Mutating a minibinder against an actinomycete SCP domain

A tryptophan on a short helix is the landmark of this site on the target, an SCP domain-containing protein from Actinomycetes. The binder was a helical protein of 94 residues. Every structure and binding effect here was computed, not measured.

Target sequence: MVNQERAQAGCVPVRANPPLAALAGAFSKDMAVRGFFDHTDPDGNSPWDRATKAGISGMGGENIARGQGDAQAVMKAWMNSPGHKANILNCEFRTLGVGMHNASGGPWWTQDFGF

Starting binder: SMGDLKKYVEKLNKAMAEIVAEAAKKVNPEKQRRLKRILVAFYNMHANVIEDAEILVGETDDPEEKERHVAAGMKTAKKFDGDERKMVQDILNE

Predicted complex (target, then binder):
Amino acid sequence: MVNQERAQAGCVPVRANPPLAALAGAFSKDMAVRGFFDHTDPDGNSPWDRATKAGISGMGGENIARGQGDAQAVMKAWMNSPGHKANILNCEFRTLGVGMHNASGGPWWTQDFGF
Amino acid sequence: SMGDLKKYVEKLNKAMAEIVAEAAKKVNPEKQRRLKRILVAFYNMHANVIEDAEILVGETDDPEEKERHVAAGMKTAKKFDGDERKMVQDILNE
């Protein structure tokens, strides 16, 4: 779904990146477990701090969402939000990891993009 | 208020655009491109801060909860500004 939207914008496709997917999954779980919805976790770590701790270079952006029941619903919501859409359509990104955690208050969704 | 958050983000974006413009004058074209893509990436992340805070503010009628969500957004925007400044400085120091 992401690469379909990117192709329409003239961007090269992003490649799935397993380390970014693991990072995104862990963050989705953390938001659910500690009950927050923010790019900065309760310990003060940004997406870039979390990527650095995981040994990942080139973190470029992050989208989060909560409550959409499937991937199609969350993509629709992100594409209707200018800032989230701008991350999806940033042609400088080359990699993507997607995470979902299905728990109370969720599902919890995270996209982590890399250069 | 959400208005305060939006004004804060606008101030940060303006200051960073000036910092990057000055830095770009002092570096080669490859570093110029890297600086500009960092500026765009963080501009988009600041927009996400606003949009995510709007969601949280819209989920409650409690003025104190609204204010806490705005304050959290401001803290995240400040954190992103610090991250961006470090990345810009690292490129200049290469």
């Amino acid at each position: 779904m992401v690469n379909q939207e990117r192709a329409q914008a003239g961007c090269v496709p992003v490649r799935a990146n397993p380390p970014l997917a693991a990072l995104a999954g862990a963050f989705s779980k953390d938001m659910a477990v500690r009950g927050f919805f923010d790019h900065t976790d309760p310990d003060g770590n940004s997406p870039w701090d979390r990527a650095t701790k995981a040994g990942i270079s080139g973190m470029g952006g992050e989208n989060i969402a909560r409550g959409q029941g499937d991937a199609q619903a969350v993509m629709k919501a992100w594409m209707n939000s200018p800032g989230h859409k701008a991350n999806i359509l940033n042609c400088e990104f080359r990699t993507l990891g997607v995470g979902m955690h299905n728990a109370s208050g969720g599902p919890w969704w995270t996209q982590d993009f890399g250069f | 208020s959400m208005g305060d958050l939006k004004k804060y983000v606008e101030k940060l974006n303006k200051a960073m655009a000036e910092i990057v413009a000055e830095a770009a004058k002092k570096v080669n074209p490859e570093k110029q491109r890297r600086l500009k893509r960092i500026l765009v990436a963080f501009y988009n992340m600041h927009a996400n801060v606003i949009e995510d805070a709007e969601i949280l503010v819209g989920e409650t009628d409690d003025p104190e909860e609204k204010e806490r969500h705005v304050a959290a957004g401001m803290k995240t925007a400040k954190k992103f500004d610090g991250d961006e400044r470090k990345m810009v400085q690292d490129i200049l120091n290469e």

At the start, binder F42, M45, F80 and M87 gathered around that tryptophan, target W48, while binder N48, E51 and D52 hydrogen-bonded to target H84. Each round mutated the incumbent, meaning the best design so far.

Round 1 was A47L, and predicted binding stayed where it was. The alanine, on the binder's second helix, had only grazed target G83. Leucine packed against it, but a glycine offers little surface to bury, which may be why the incumbent stayed.

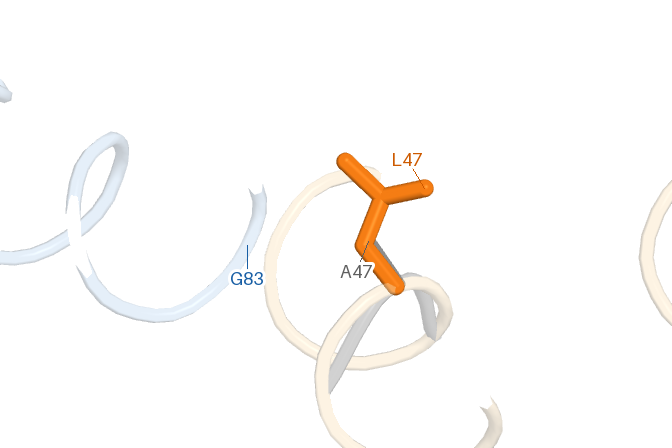
Binder A47L beside target G83, with the old side chain gray, the new one orange and the target blue. Only one of the repeated predictions is pictured each time, with dashes for its possible hydrogen bonds; the text follows the consensus of the predictions, so the two can differ.

In round 2, E51D/P63E seemed to leave modelled complex formation unaffected. The shorter D51 kept hydrogen bonds to target S81 and the G83 backbone, but gave up those to H84 and its packing on S81 and P82. Binder N48 rearranged its bonds, picking up target H39, which perhaps compensated. Binder position 63 had no lasting contact either way.

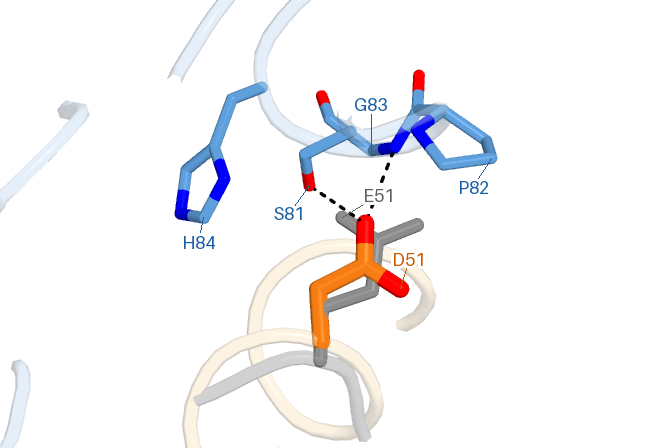
E51D with target S81, P82, G83 and H84.

Round 3, R37V/T76Y, likely lost on predicted binding, and heavily. Binder R37 had rested on target F115, and T76, on the third helix, had hydrogen-bonded to target D38 and T40. The mutant could not be placed reliably on the target, so its contacts are unknown and neither mutation can be singled out.

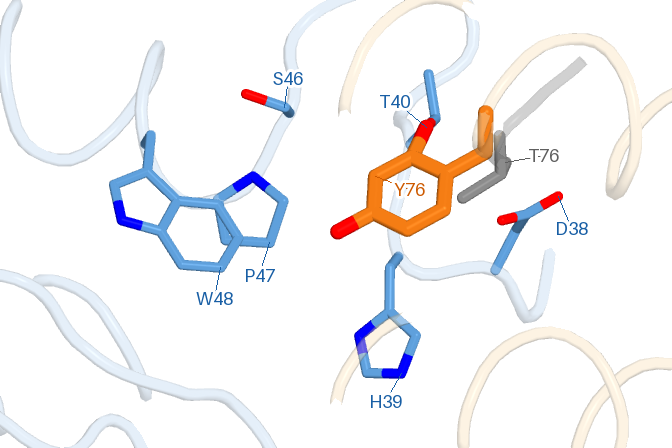
T76Y with target D38, H39, T40 and S46 through W48.

With K79S in round 4, the modelled association seemed to deteriorate. Binder K79 had lain against target S46 and formed a salt bridge with D49. Serine only brushed target T40, G44 and S46, presumably lacking both the reach and the charge to replace it.

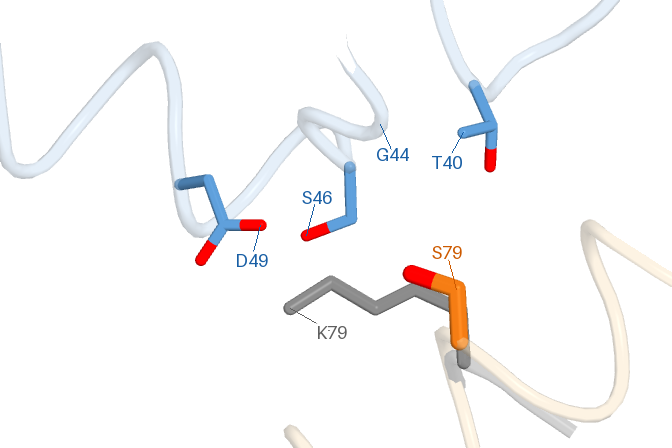
K79S with target T40, G44, S46 and D49.

When it came to F80Y in round 5, predicted binding got far worse. Binder F80 had nestled among target H39, S46, P47 and W48, and tyrosine kept all but S46. That modest change hardly explains the drop, though a hydroxyl can be costly in a snug spot with no hydrogen-bond partner.

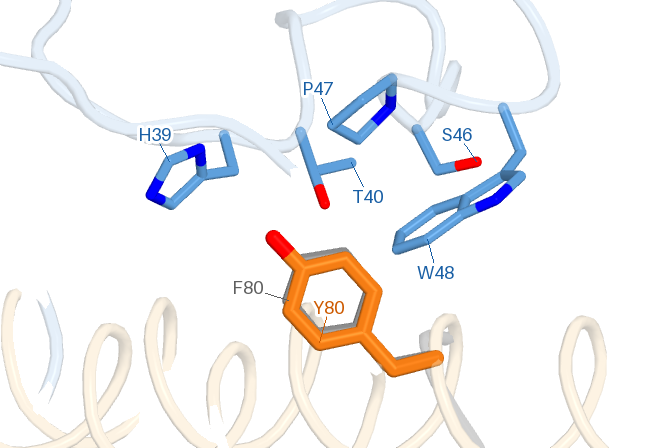
F80Y with target H39, T40, S46, P47 and W48.

In round 6, K79E seemed to disfavor complex formation in the model. The salt bridge and the S46 packing disappeared, and a negative charge now sat near target D49, where repulsion would be expected.

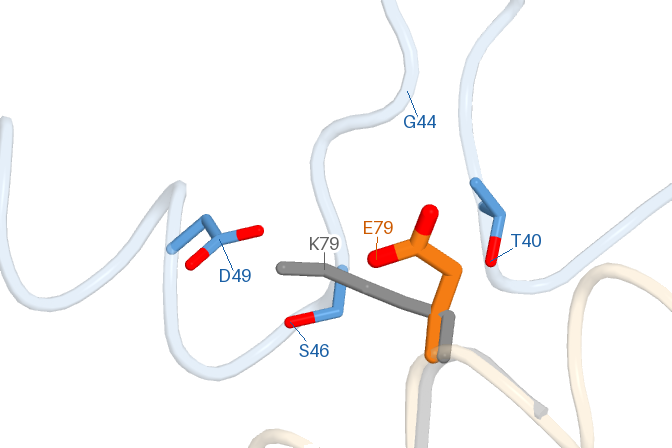
K79E with target T40, G44, S46 and D49.

Round 7, G3E/M87Q, likely tied on predicted binding. Binder position 3 made no steady contact. M87 had packed on target W48, which the more polar glutamine scarcely reached, but binder D83 picked up packing on that ring and may have covered the loss.

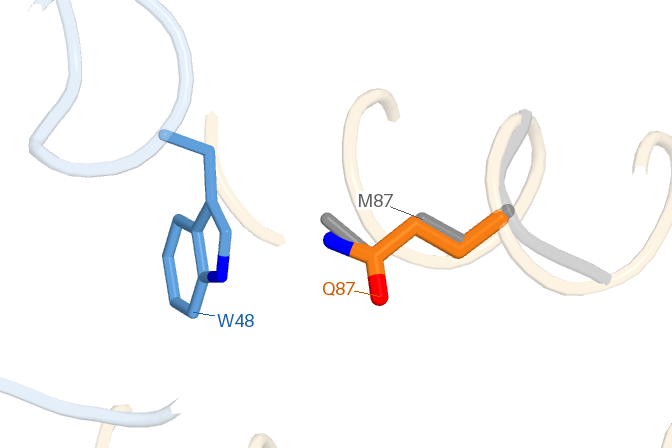
M87Q beside target W48.

With H46A/M87Q in round 8, the computed association seemed to weaken. Q87 and D83 behaved as before, but binder F42 also lost its contact with target W48. Binder H46 had no stable target contact itself, so it may have supported its neighbors, although H46A was never tested alone.

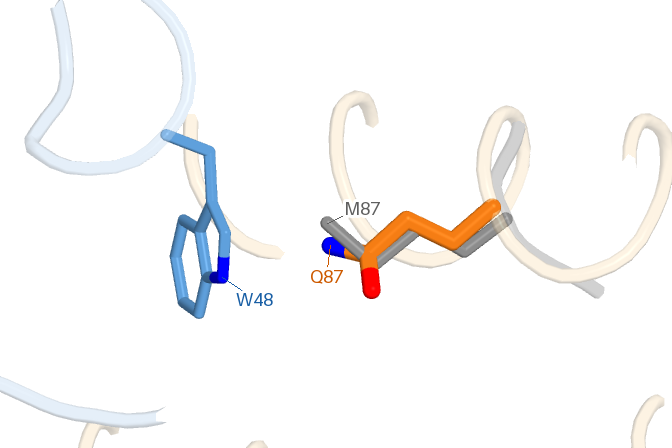
M87Q and target W48.

When it came to E22K/E51D in round 9, predicted binding got better, and both mutations entered the incumbent. D51 again bonded to target S81 and the G83 backbone, while position 22, on the first helix, stayed off the interface. Binder I38 gained packing on target F115, N44 bonded to the target A86 backbone, and N48 again reached target H39, though binder R33 lost its salt bridge to target E92. Since E51D had only tied alongside P63E, the credit belongs to the pair.

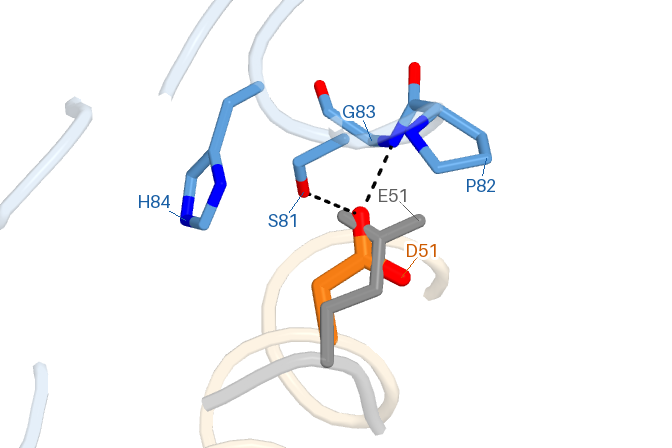
E51D with target S81, P82, G83 and H84.

Relative to this new incumbent, K86S in round 10 seemed to disfavor modelled complex formation. Neither side chain held on to the target. The R33 salt bridge returned, but the new I38 and N44 contacts vanished, as did D83 packing on target W48. The effect was presumably indirect, perhaps because serine supports a helix less well than lysine.

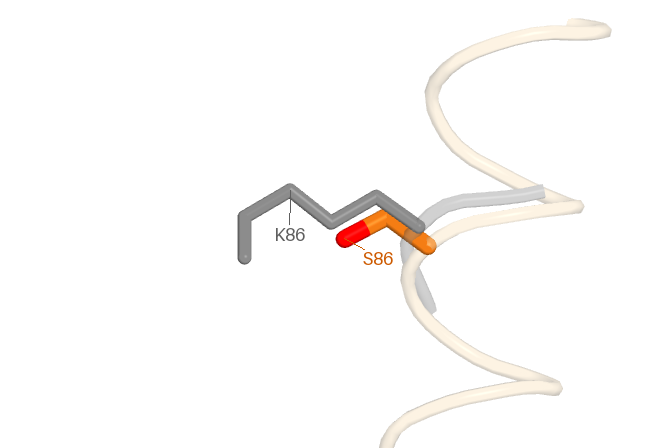
K86S, with no target residue near enough to draw.

Round 11, K14R, likely tied on predicted binding. It swapped one positive residue for another on the binder's first helix, off the interface. The R33 salt bridge to target E92 reappeared without evident benefit.

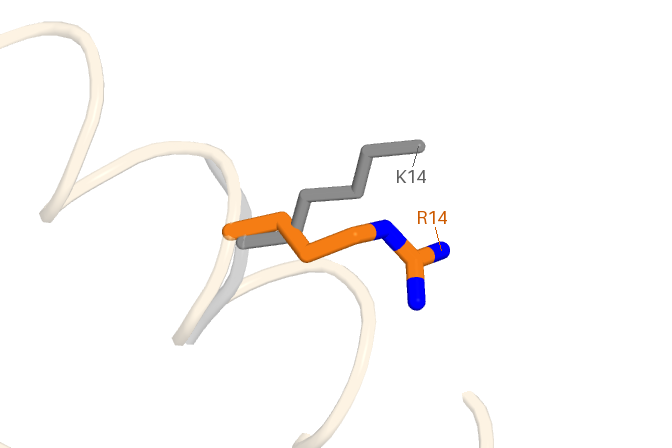
K14R, with no target residue close enough to show.

With K79R in round 12, the modelled association seemed to deteriorate. Arginine kept the target D49 salt bridge and S46 packing, and added a hydrogen bond to the target G44 backbone. However, binder F80 lost target S46, and the I38 and N44 contacts from round 9 went too. Charge alone apparently was not enough, and the bulkier group may have disturbed the fit.

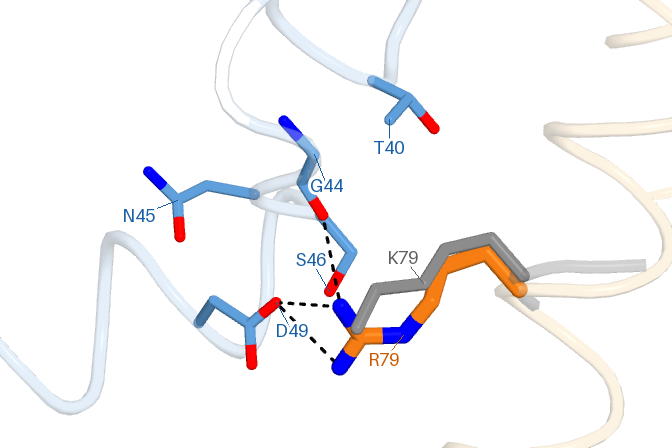
K79R with target T40, G44, N45, S46 and D49.

As for N48V/D83S in round 13, predicted binding stayed where it was. Binder N48 had hydrogen-bonded to target H39, N63, H84 and the G83 backbone, whereas valine simply packed on H39, G83 and H84. Binder S83 kept the bond to target S46 and the W48 packing while removing a negative charge near D49, and K79 gained a bond to the target G44 backbone. A loss at one position may have offset a gain at the other. Neither mutation was kept.

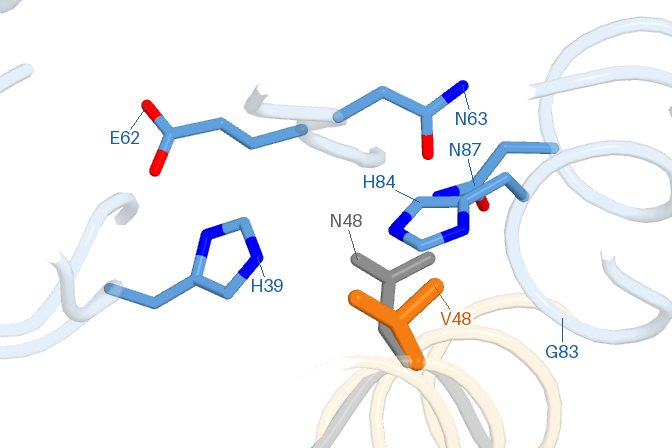
N48V with target H39, E62, N63, G83, H84 and N87.

In round 14, N48H seemed to strongly disfavor complex formation in the model. The histidine looked well connected, bonding to target H39, N63, N87 and the E62 backbone and packing against H84 and its surroundings, while binder T76 lost its packing on target T40. Given that the smaller valine had been tolerated alongside D83S, the ring may have crowded this spot.

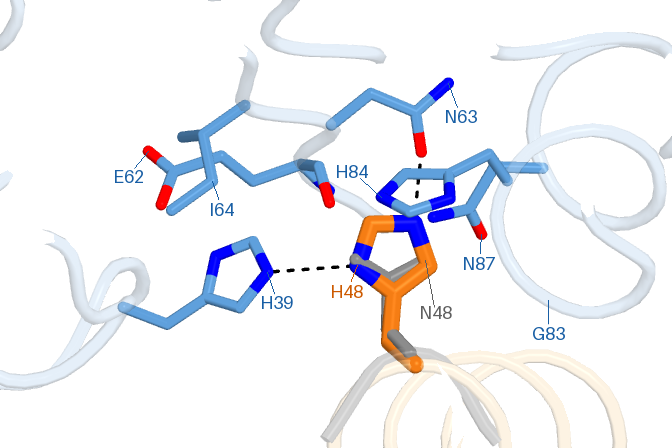
N48H with target H39, E62, N63, I64, G83, H84 and N87.

Round 15, R37V/T76H, likely lost on predicted binding by a wide margin. V37 still packed on target E92 and F115, and H76 kept the hydrogen bonds to target D38 and T40. Elsewhere, binder I38, N48 and E84 lost contacts with target F115, N63 and W48 respectively. As in round 3, R37V came with a ring at position 76, so either could be responsible.

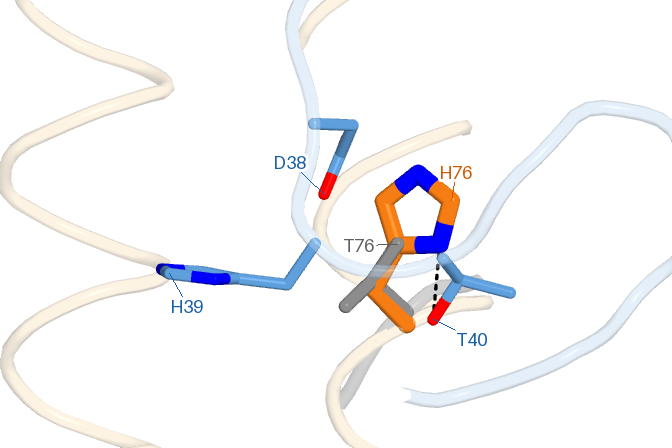
T76H with target D38, H39 and T40.

With K79E in round 16, now on the E22K/E51D background, the computed association seemed to deteriorate sharply. Glutamate only skimmed target T40 and G44, leaving D49 without its lysine partner, and binder I38, N44 and E84 also lost contacts.

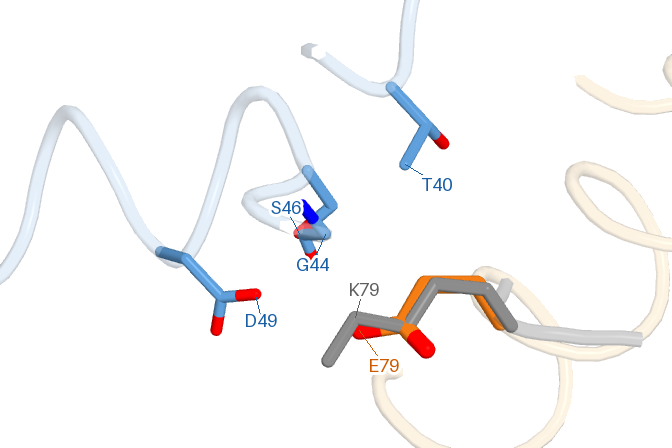
K79E with target T40, G44, S46 and D49.

When it came to S1G in round 17, predicted binding got better, and the mutant became the incumbent. The binder's first residue had no steady target contact before or after, and the contacts do not explain the gain. In fact, the same I38, N44 and D83 contacts disappeared as in round 10, so their loss is a weak explanation for the earlier setbacks.

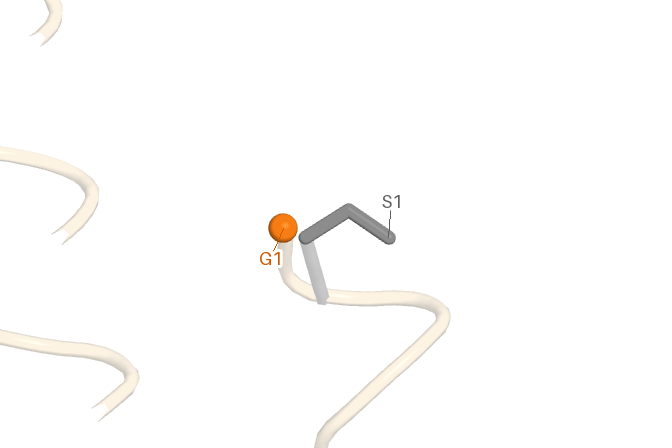
S1G, with no target residue within drawing range.

The best design overall was therefore S1G/E22K/E51D, with a confidently modelled interface and better predicted binding than the start.

Its sequence: GMGDLKKYVEKLNKAMAEIVAKAAKKVNPEKQRRLKRILVAFYNMHANVIDDAEILVGETDDPEEKERHVAAGMKTAKKFDGDERKMVQDILNE

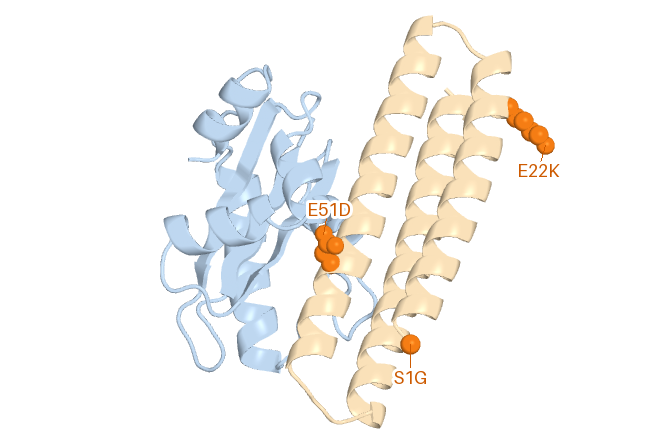
The whole final complex, with the target pale blue, the binder pale orange and the changed side chains as orange spheres.

For this target, the predictions favor hydrophobic binder residues around target W48, above all phenylalanine rather than tyrosine at 80. They favor lysine at binder 79, facing target D49, over serine, glutamate or even arginine. Near target H39 and H84, they favor a compact residue such as asparagine at 48 and disfavor histidine, while at 51 either aspartate or glutamate could bond to target S81 and the G83 backbone.

Binder F42 and M45 on target W48, D52 between the target histidines, L56 on target F37 and E59 opposite target R66 also formed the modelled interface, but were never mutated. The predictions favor keeping binder R37 and T76, at least as a pair, and caution against trimming binder K86 or combining H46A with M87Q. Extra contacts alone were a poor guide to predicted binding.